# Successive edits to a minibinder against dynein light chain

The starting design was a 94-residue minibinder directed at dynein light chain from *Selaginella moellendorffii*. The prediction could not place it on the target with any confidence. None of the binders described here was made or assayed; their structures and binding effects were all computed.

Target sequence: MKLKSVDMPPAIQQHAVECAFQLLKNMDCKLNCKLIAWQLKKEFDKIHGPAWHCIVGTSFGSYVTHSVGGFIYFAVGKVSILLFRTAIEVVDKK

Starting design: GSYSTPMVFADEGEPQPEAVISDDAPAGVIFPVYLDDGSVIGLFERASLEQAKKARKDLKKAAKDKSLSKKNRKAAKAMLKAIEKRIKELEAAQ

Predicted complex (target, then binder):
Amino acid sequence: MKLKSVDMPPAIQQHAVECAFQLLKNMDCKLNCKLIAWQLKKEFDKIHGPAWHCIVGTSFGSYVTHSVGGFIYFAVGKVSILLFRTAIEVVDKK
Amino acid sequence: GSYSTPMVFADEGEPQPEAVISDDAPAGVIFPVYLDDGSVIGLFERASLEQAKKARKDLKKAAKDKSLSKKNRKAAKAMLKAIEKRIKELEAAQ
Repeated sequence: MKLKSVDMPPAIQQHAVECAFQLLKNMDCKLNCKLIAWQLKKEFDKIHGPAWHCIVGTSFGSYVTHSVGGFIYFAVGKVSILLFRTAIEVVDKK
Repeated sequence: GSYSTPMVFADEGEPQPEAVISDDAPAGVIFPVYLDDGSVIGLFERASLEQAKKARKDLKKAAKDKSLSKKNRKAAKAMLKAIEKRIKELEAAQ
């Protein structure tokens, strides 16, 4: 595992890395990057609250806006994982 | 709120990126994700015209930034092409 960039409390970093490691141990990323991204996002929404977003792949570029303390970018083998949080905007219903 | 806008470049292996973005991401959050084949995952739909123009400015700077690798400057150029297309769409919808 290689940590590339982070703005996240250490315990939450460990959760992200551990969850990703378990998912990749059990799944071939060539066929399952979307499922891995979905499961990471869903786990983080459940445990840490919304709204998380996740990109998983071997080659991508991204320009994202994230909440303070809600950003991690790391690799497990050749698979890069970008996981970040945004605020939920309360939208007027009218 | 406090936000940060990092640029992320994944440059390992063949492109297979997948993204899962929350439907409740706030308006004006920019998520341009570039794939090596020149396609872009449709994250720009959340950006305002002004935010898209700011991303264009930042991407133009990155595309010329000699402190970035040649590969990363090329990724910035591809993201720039994508954001320029989105800006034209937003201006046409006004």

Each mutant was built from the best design so far, called the current lead, and compared with it.

## E18F, P26L and Y34W

The first mutant altered two binder loop residues, Glu18 and Pro26, and Tyr34 in the third strand, none of which had a known partner. Predicted binding was essentially unchanged. The larger hydrophobic side chains left the placement just as uncertain, and the starting design remained the current lead.

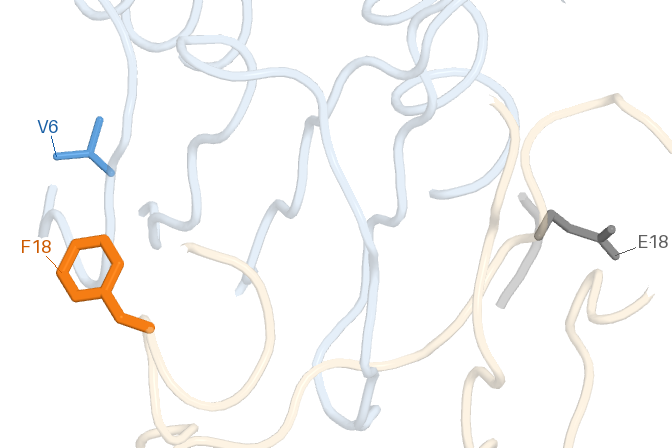
E18F near target Val6, with the earlier binder superimposed, the old side chain gray, the new one orange and target residues blue. Only one of the repeated predictions is pictured each time, with dashes for its possible hydrogen bonds; a bond that most other predictions lack is treated as absent in the text.

## T5D, V20A and P32L

These edits fell in the binder's first, second and third strands, again without established contacts. The mutant was predicted to bind more tightly and became the current lead.

A defined pose emerged. Binder Asp5 lay against target Tyr63, Ala20 met the target's helical Lys34, and Leu32 formed a backbone hydrogen bond with Tyr63. Proline lacks the amide hydrogen used in strand pairing, so replacing it may have helped, although no edit was tested separately.

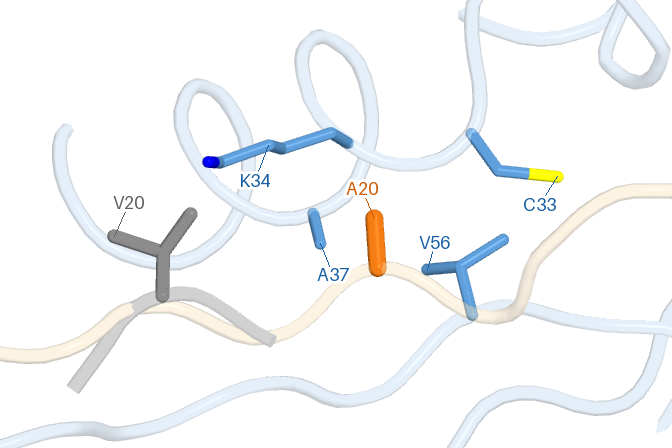
V20A with target Cys33, Lys34, Ala37 and Val56, the earlier binder superimposed.

## F9M and A19Y

Binder Phe9, in a loop, packed against target Gly61 and hydrogen-bonded to Tyr73 through the backbone, while Ala19 rested on target Phe60. With both replaced, the prediction was about level, and the edits were dropped.

The binder shifted, leaving Met9 grazing target Lys34 and Tyr19 grazing Val56. Contacts from its N-terminus to target Tyr63, Val64 and Val68 disappeared, while binder Met79 reached Tyr63. The result apparently reflected an alternative fit of similar quality.

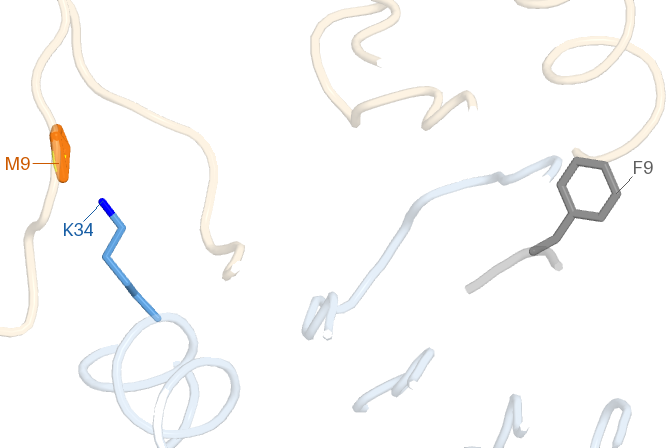
F9M beside target Lys34, with the earlier binder superimposed.

## A25W and V33A

The binder's loop residue Ala25 only brushed target His53, whereas Val33, in the third strand, packed against Ile55. The pair of edits was predicted to diminish binding and was discarded. The pose became uncertain again. Shortening the valine may have removed hydrophobic support, or the tryptophan may have crowded the loop.

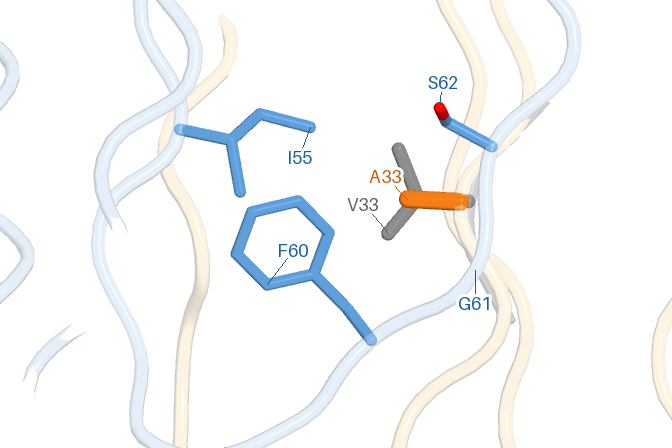
V33A with target Ile55, Phe60, Gly61 and Ser62.

## F9H and R86D

This mutant replaced binder Phe9, the partner of target Gly61 and Tyr73, and reversed the charge of Arg86, a second-helix residue with no persistent target contact. It came out behind in the prediction and was not kept.

No reliable placement was found. Histidine may have been too polar for the site, but the charge reversal could also have disturbed the binder's own helix.

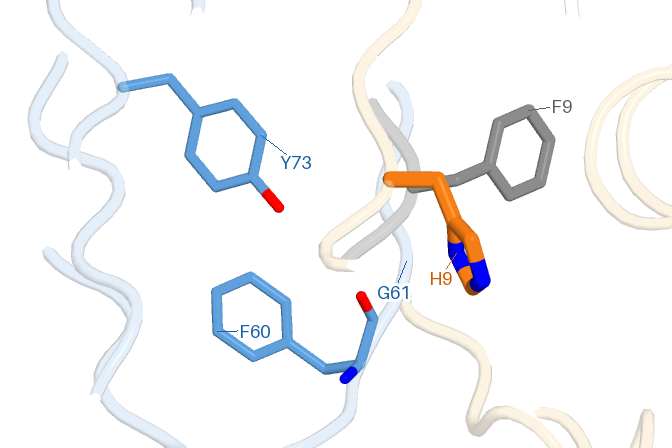
F9H with target Phe60, Gly61 and Tyr73.

## R46K

Arg46 lay in a binder loop without a lasting hold on the target. Exchanging it for lysine made little difference to predicted binding, and the current lead stood. Lysine kept the charge and likewise found no partner. Packing elsewhere against target Val68 and Thr86 lapsed without evident cost.

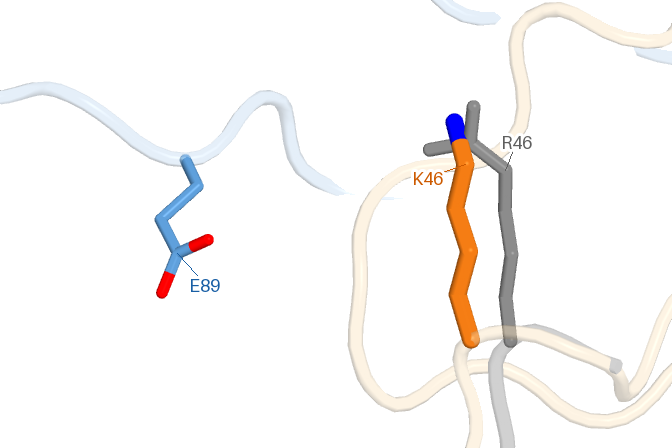
R46K with target Glu89.

## P6N and E12D

In the binder's first strand, Pro6 paired with the backbone of target Val64 and packed against Val64, His66 and Phe71. The loop residue Glu12 formed a salt bridge with target Lys4. The modelled interface improved, and both edits were carried forward.

Asn6 preserved the backbone pairing and added a hydrogen bond to His66. Asp12 gave up the salt bridge and bonded backbone to backbone with target Thr58, which lost its bond to binder Glu14. Binder Glu18 also reached target Lys30. Either edit could have supplied the gain.

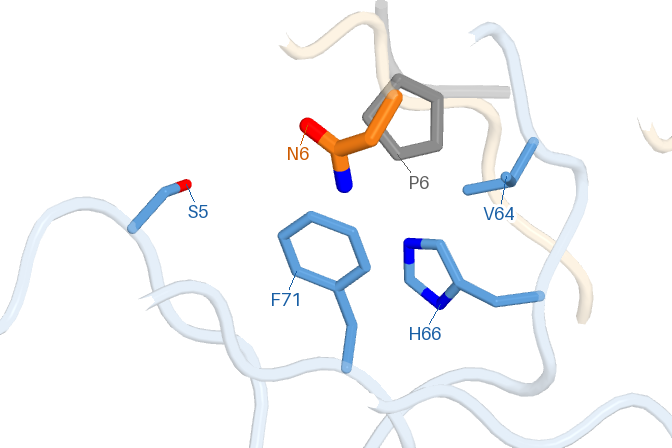
P6N with target Ser5, Val64, His66 and Phe71.

## D5F and M79I

Binder Asp5 hydrogen-bonded to target Tyr63 and Thr65, and Met79, in the second helix, lay across target Gly61 and Ser62. The mutant was predicted to bind much more weakly and was rejected.

Phe5 packed against Tyr63 and Thr65 but could not accept hydrogen bonds from their hydroxyls. The shorter, branched Ile79 reached only Ser62, and binder Ser22 lost its pairing with target Cys54. Extra hydrophobic surface was probably a poor substitute for the polar bonds, though both edits may have contributed.

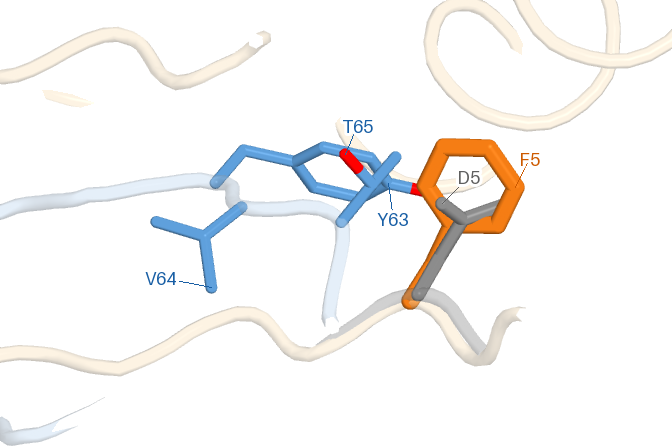
D5F with target Tyr63, Val64 and Thr65.

## D23N and A55M

Asp23, in a binder loop, made glancing contact with target His53, and Ala55, in the first helix, touched Tyr63. The modelled interface deteriorated, so neither edit was retained.

Asn23 had no stable partner, while Met55 still met Tyr63. New contacts appeared elsewhere with target Ser62 and Ile55, so the contacts did not readily explain the decline. Lost charge or added bulk might have been responsible.

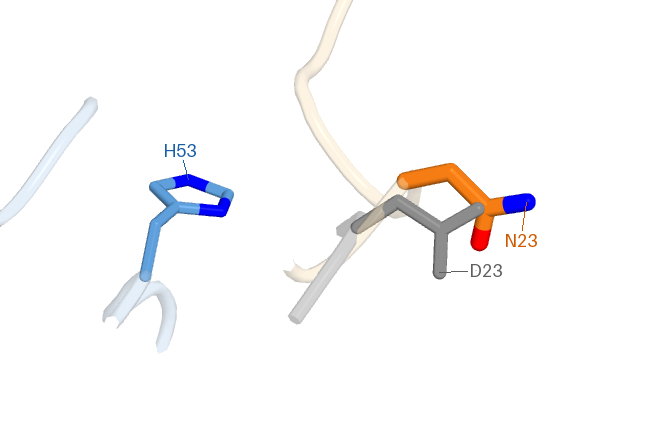
D23N beside target His53.

## E18I and F31T

Binder Glu18 rested against target Lys30, and Phe31 packed into a hydrophobic patch formed by target Ile55, Val64 and Phe84. Together the edits were predicted to boost binding, and this mutant became the current lead.

Ile18 packed against both Lys30 and Cys33, and its backbone bonded to target Thr58. Thr31 only skimmed Tyr63, Val64 and Phe84, but binder Ile21 now covered Ile55 and Leu32 settled against Tyr63. A bond from binder Asp36 to target Ser59 was lost. Better packing at position 18 and room freed at position 31 were both plausible causes.

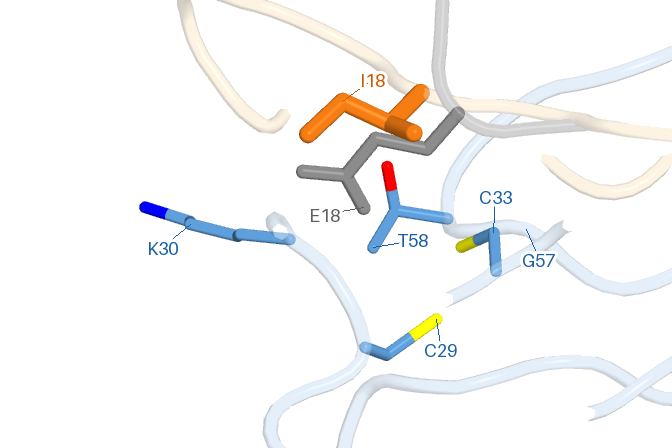
E18I with target Cys29, Lys30, Cys33, Gly57 and Thr58.

## D23Y and A27E

By this stage binder Asp23 formed a salt bridge with target Lys41 and a hydrogen bond with His53. Ala27, in the same loop, lightly touched target His53 and Thr86. The mutant fell behind in the prediction and was set aside.

Tyr23 lay against His53 without either polar interaction, and Glu27 found no partner. Binder Glu14 gained a salt bridge to target Lys30, while Ile18 lost its packing there. Both mutants that removed Asp23 had fared worse, suggesting a role for its charge, although each carried a second edit.

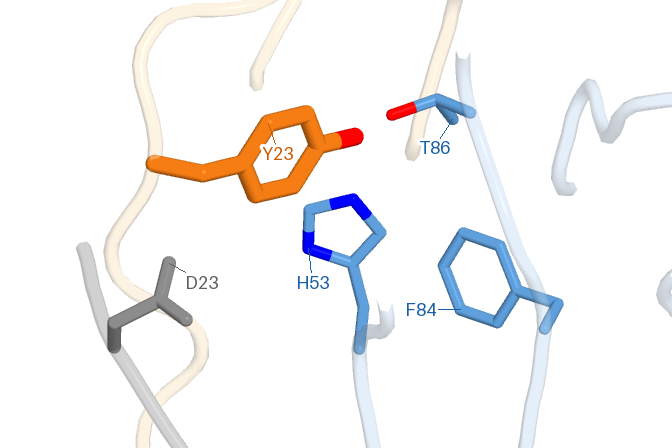
D23Y with target His53, Phe84 and Thr86, the earlier binder superimposed.

## F9L and L32K

Binder Phe9 still contacted target Gly61 and Tyr73, while Leu32 both paired with and packed against Tyr63. Predicted binding dropped sharply, and the edits were abandoned.

Leu9 scarcely reached target Phe60 and Tyr73. Lys32 now paired with Gly61, and binder Ile30 took over the bond to Tyr63, indicating that the third strand had slipped by two residues. A charged side chain may have been unsuited to packing on the tyrosine ring, although the share due to F9L was unknown.

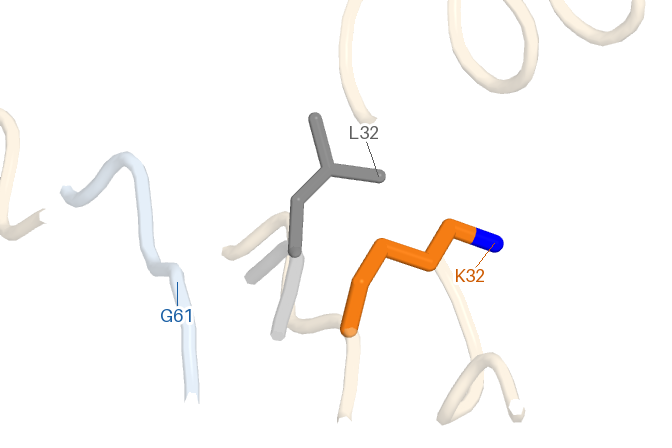
L32K beside target Gly61, with the earlier binder superimposed.

## D58N

Asp58, in the binder's first helix, hydrogen-bonded to target Tyr63 and packed against it. This single edit came out ahead in the prediction and was carried forward.

Asn58 kept both interactions. Binder Leu32 gained a backbone hydrogen bond to target Ser62, while Asn6 stopped packing against His66. A neutral amide may have been easier to bury, particularly with binder Asp5 already placing a negative charge beside the same tyrosine.

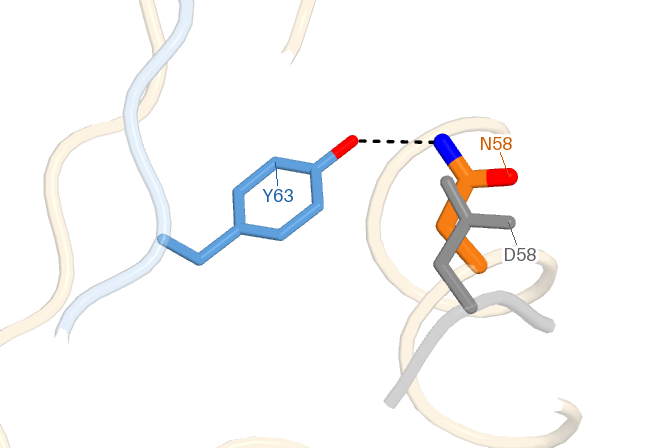
D58N beside target Tyr63.

## I18E and D36E

Binder Ile18 packed against target Lys30 and Cys33 and paired with Thr58. The loop residue Asp36 had regained its hydrogen bond to target Ser59. Restoring glutamate at position 18 while lengthening residue 36 was predicted to diminish binding, and the current lead was retained.

Glu18 only grazed target Cys33 and Val56, and Glu36 touched Ser59 without bonding to it. The result was consistent with a preference for isoleucine at position 18, though the lost hydrogen bond could also have mattered.

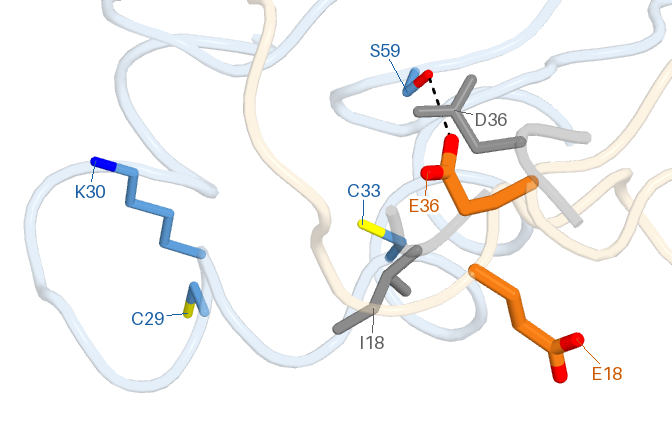
I18E and D36E with target Cys29, Lys30, Cys33 and Ser59.

## I30V and T31K

In the binder's third strand, Ile30 packed against target Tyr63 and paired with Thr65, while Thr31 made light contact with Tyr63, Val64 and Phe84. The modelled interface deteriorated severely, and neither edit was kept.

Val30 retained the isoleucine's contacts, and Lys31 packed against Phe84. The lysine was the likelier cause, since it brought a charge into a hydrophobic patch that had accommodated phenylalanine and threonine, but it was not tested alone.

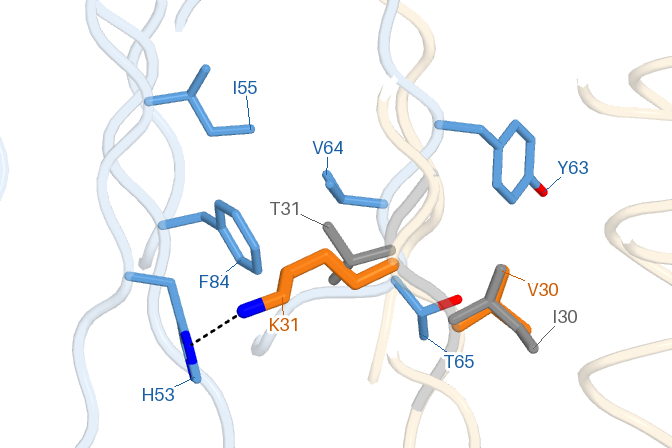
I30V and T31K with target His53, Ile55, Tyr63, Val64, Thr65 and Phe84.

## D5E and I18R

This mutant lengthened binder Asp5, which bonded to target Tyr63 and Thr65, and replaced Ile18, which lay against Lys30 and Cys33. It was predicted to bind more weakly and was discarded.

Glu5 kept its charge but lost both hydrogen bonds, suggesting that aspartate's length mattered. Arg18 made only slight contact with target Cys33, Val56 and Gly57 and no longer paired with Thr58. Long side chains of either charge thus seemed to fit this site less well than isoleucine.

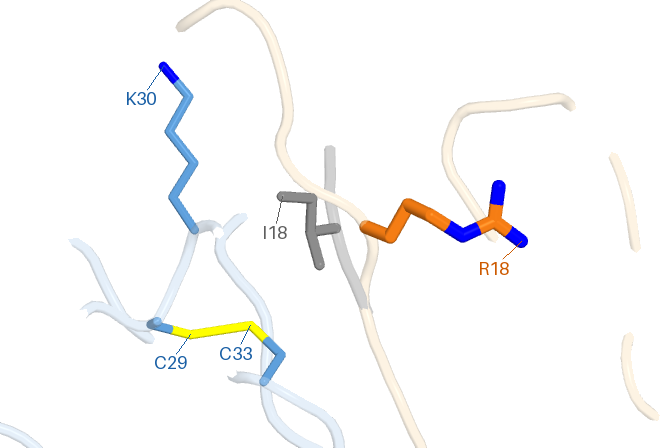
I18R with target Cys29, Lys30 and Cys33.

## D11E and P26Q

Both residues lay in binder loops, with Asp11 brushing target Thr58 and Ser59 and Pro26 brushing Thr86. The mutant was predicted to bind more tightly and became the current lead.

Glu11 made marginal contact with target Lys4, and Gln26 had no consistent partner. Binder Thr31 settled against target Phe84, and Val8 gained packing on Ser62 while losing Phe71 and Leu82. These contacts offered no clear explanation for the gain.

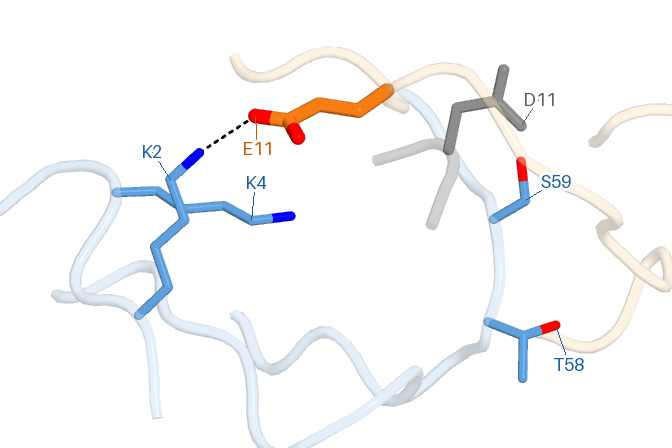
D11E with target Lys2, Lys4, Thr58 and Ser59.

## The final design and the target's preferences

That last mutant was the best overall. It carried T5D, P6N, D11E, E12D, E18I, V20A, P26Q, F31T, P32L and D58N, had a confidently modelled interface, and came out far ahead of the starting design in the prediction.

Final design: GSYSDNMVFAEDGEPQPIAAISDDAQAGVITLVYLDDGSVIGLFERASLEQAKKARKNLKKAAKDKSLSKKNRKAAKAMLKAIEKRIKELEAAQ

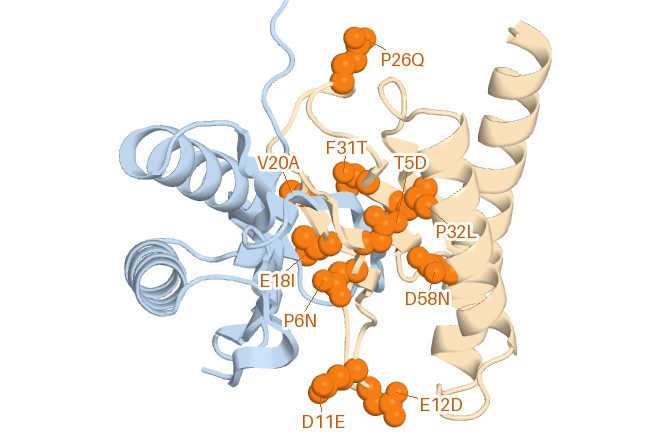
The final complex, with the target pale blue, the binder pale orange and side chains that differ from the starting design as orange spheres.

The predictions favored extensive backbone pairing. The binder's N-terminal segment and third strand both bonded along the target strand containing Tyr63, while binder Ala20 and Ser22 paired with target Val56 and Cys54. The models preferred leucine to proline or lysine at binder position 32, and asparagine to proline at position 6, where it could bond to target His66.

Target Tyr63 was the focus of side-chain contact. Favored designs surrounded it with binder Met7, Ile30, Leu32, Ala55 and Leu59, a short hydrogen-bond acceptor at position 5 and a neutral amide at position 58. Against the target helix they placed a branched hydrophobic residue at 18, a small one at 20 and aspartate at 23, facing Lys41. They also kept an uncharged residue at 31 near target Val64 and Phe84, valine at 33 against Ile55 and Phe60, and aspartate at 36 beside Ser59.

The predictions argued against charged residues at binder positions 18, 31 and 32, longer or aromatic replacements for Asp5, and removal of Asp23, while no replacement for Phe9 brought a gain. Apart from Asn58, these preferences rested on contacts and combined edits, so they applied more securely to the arrangement as a whole than to any one residue.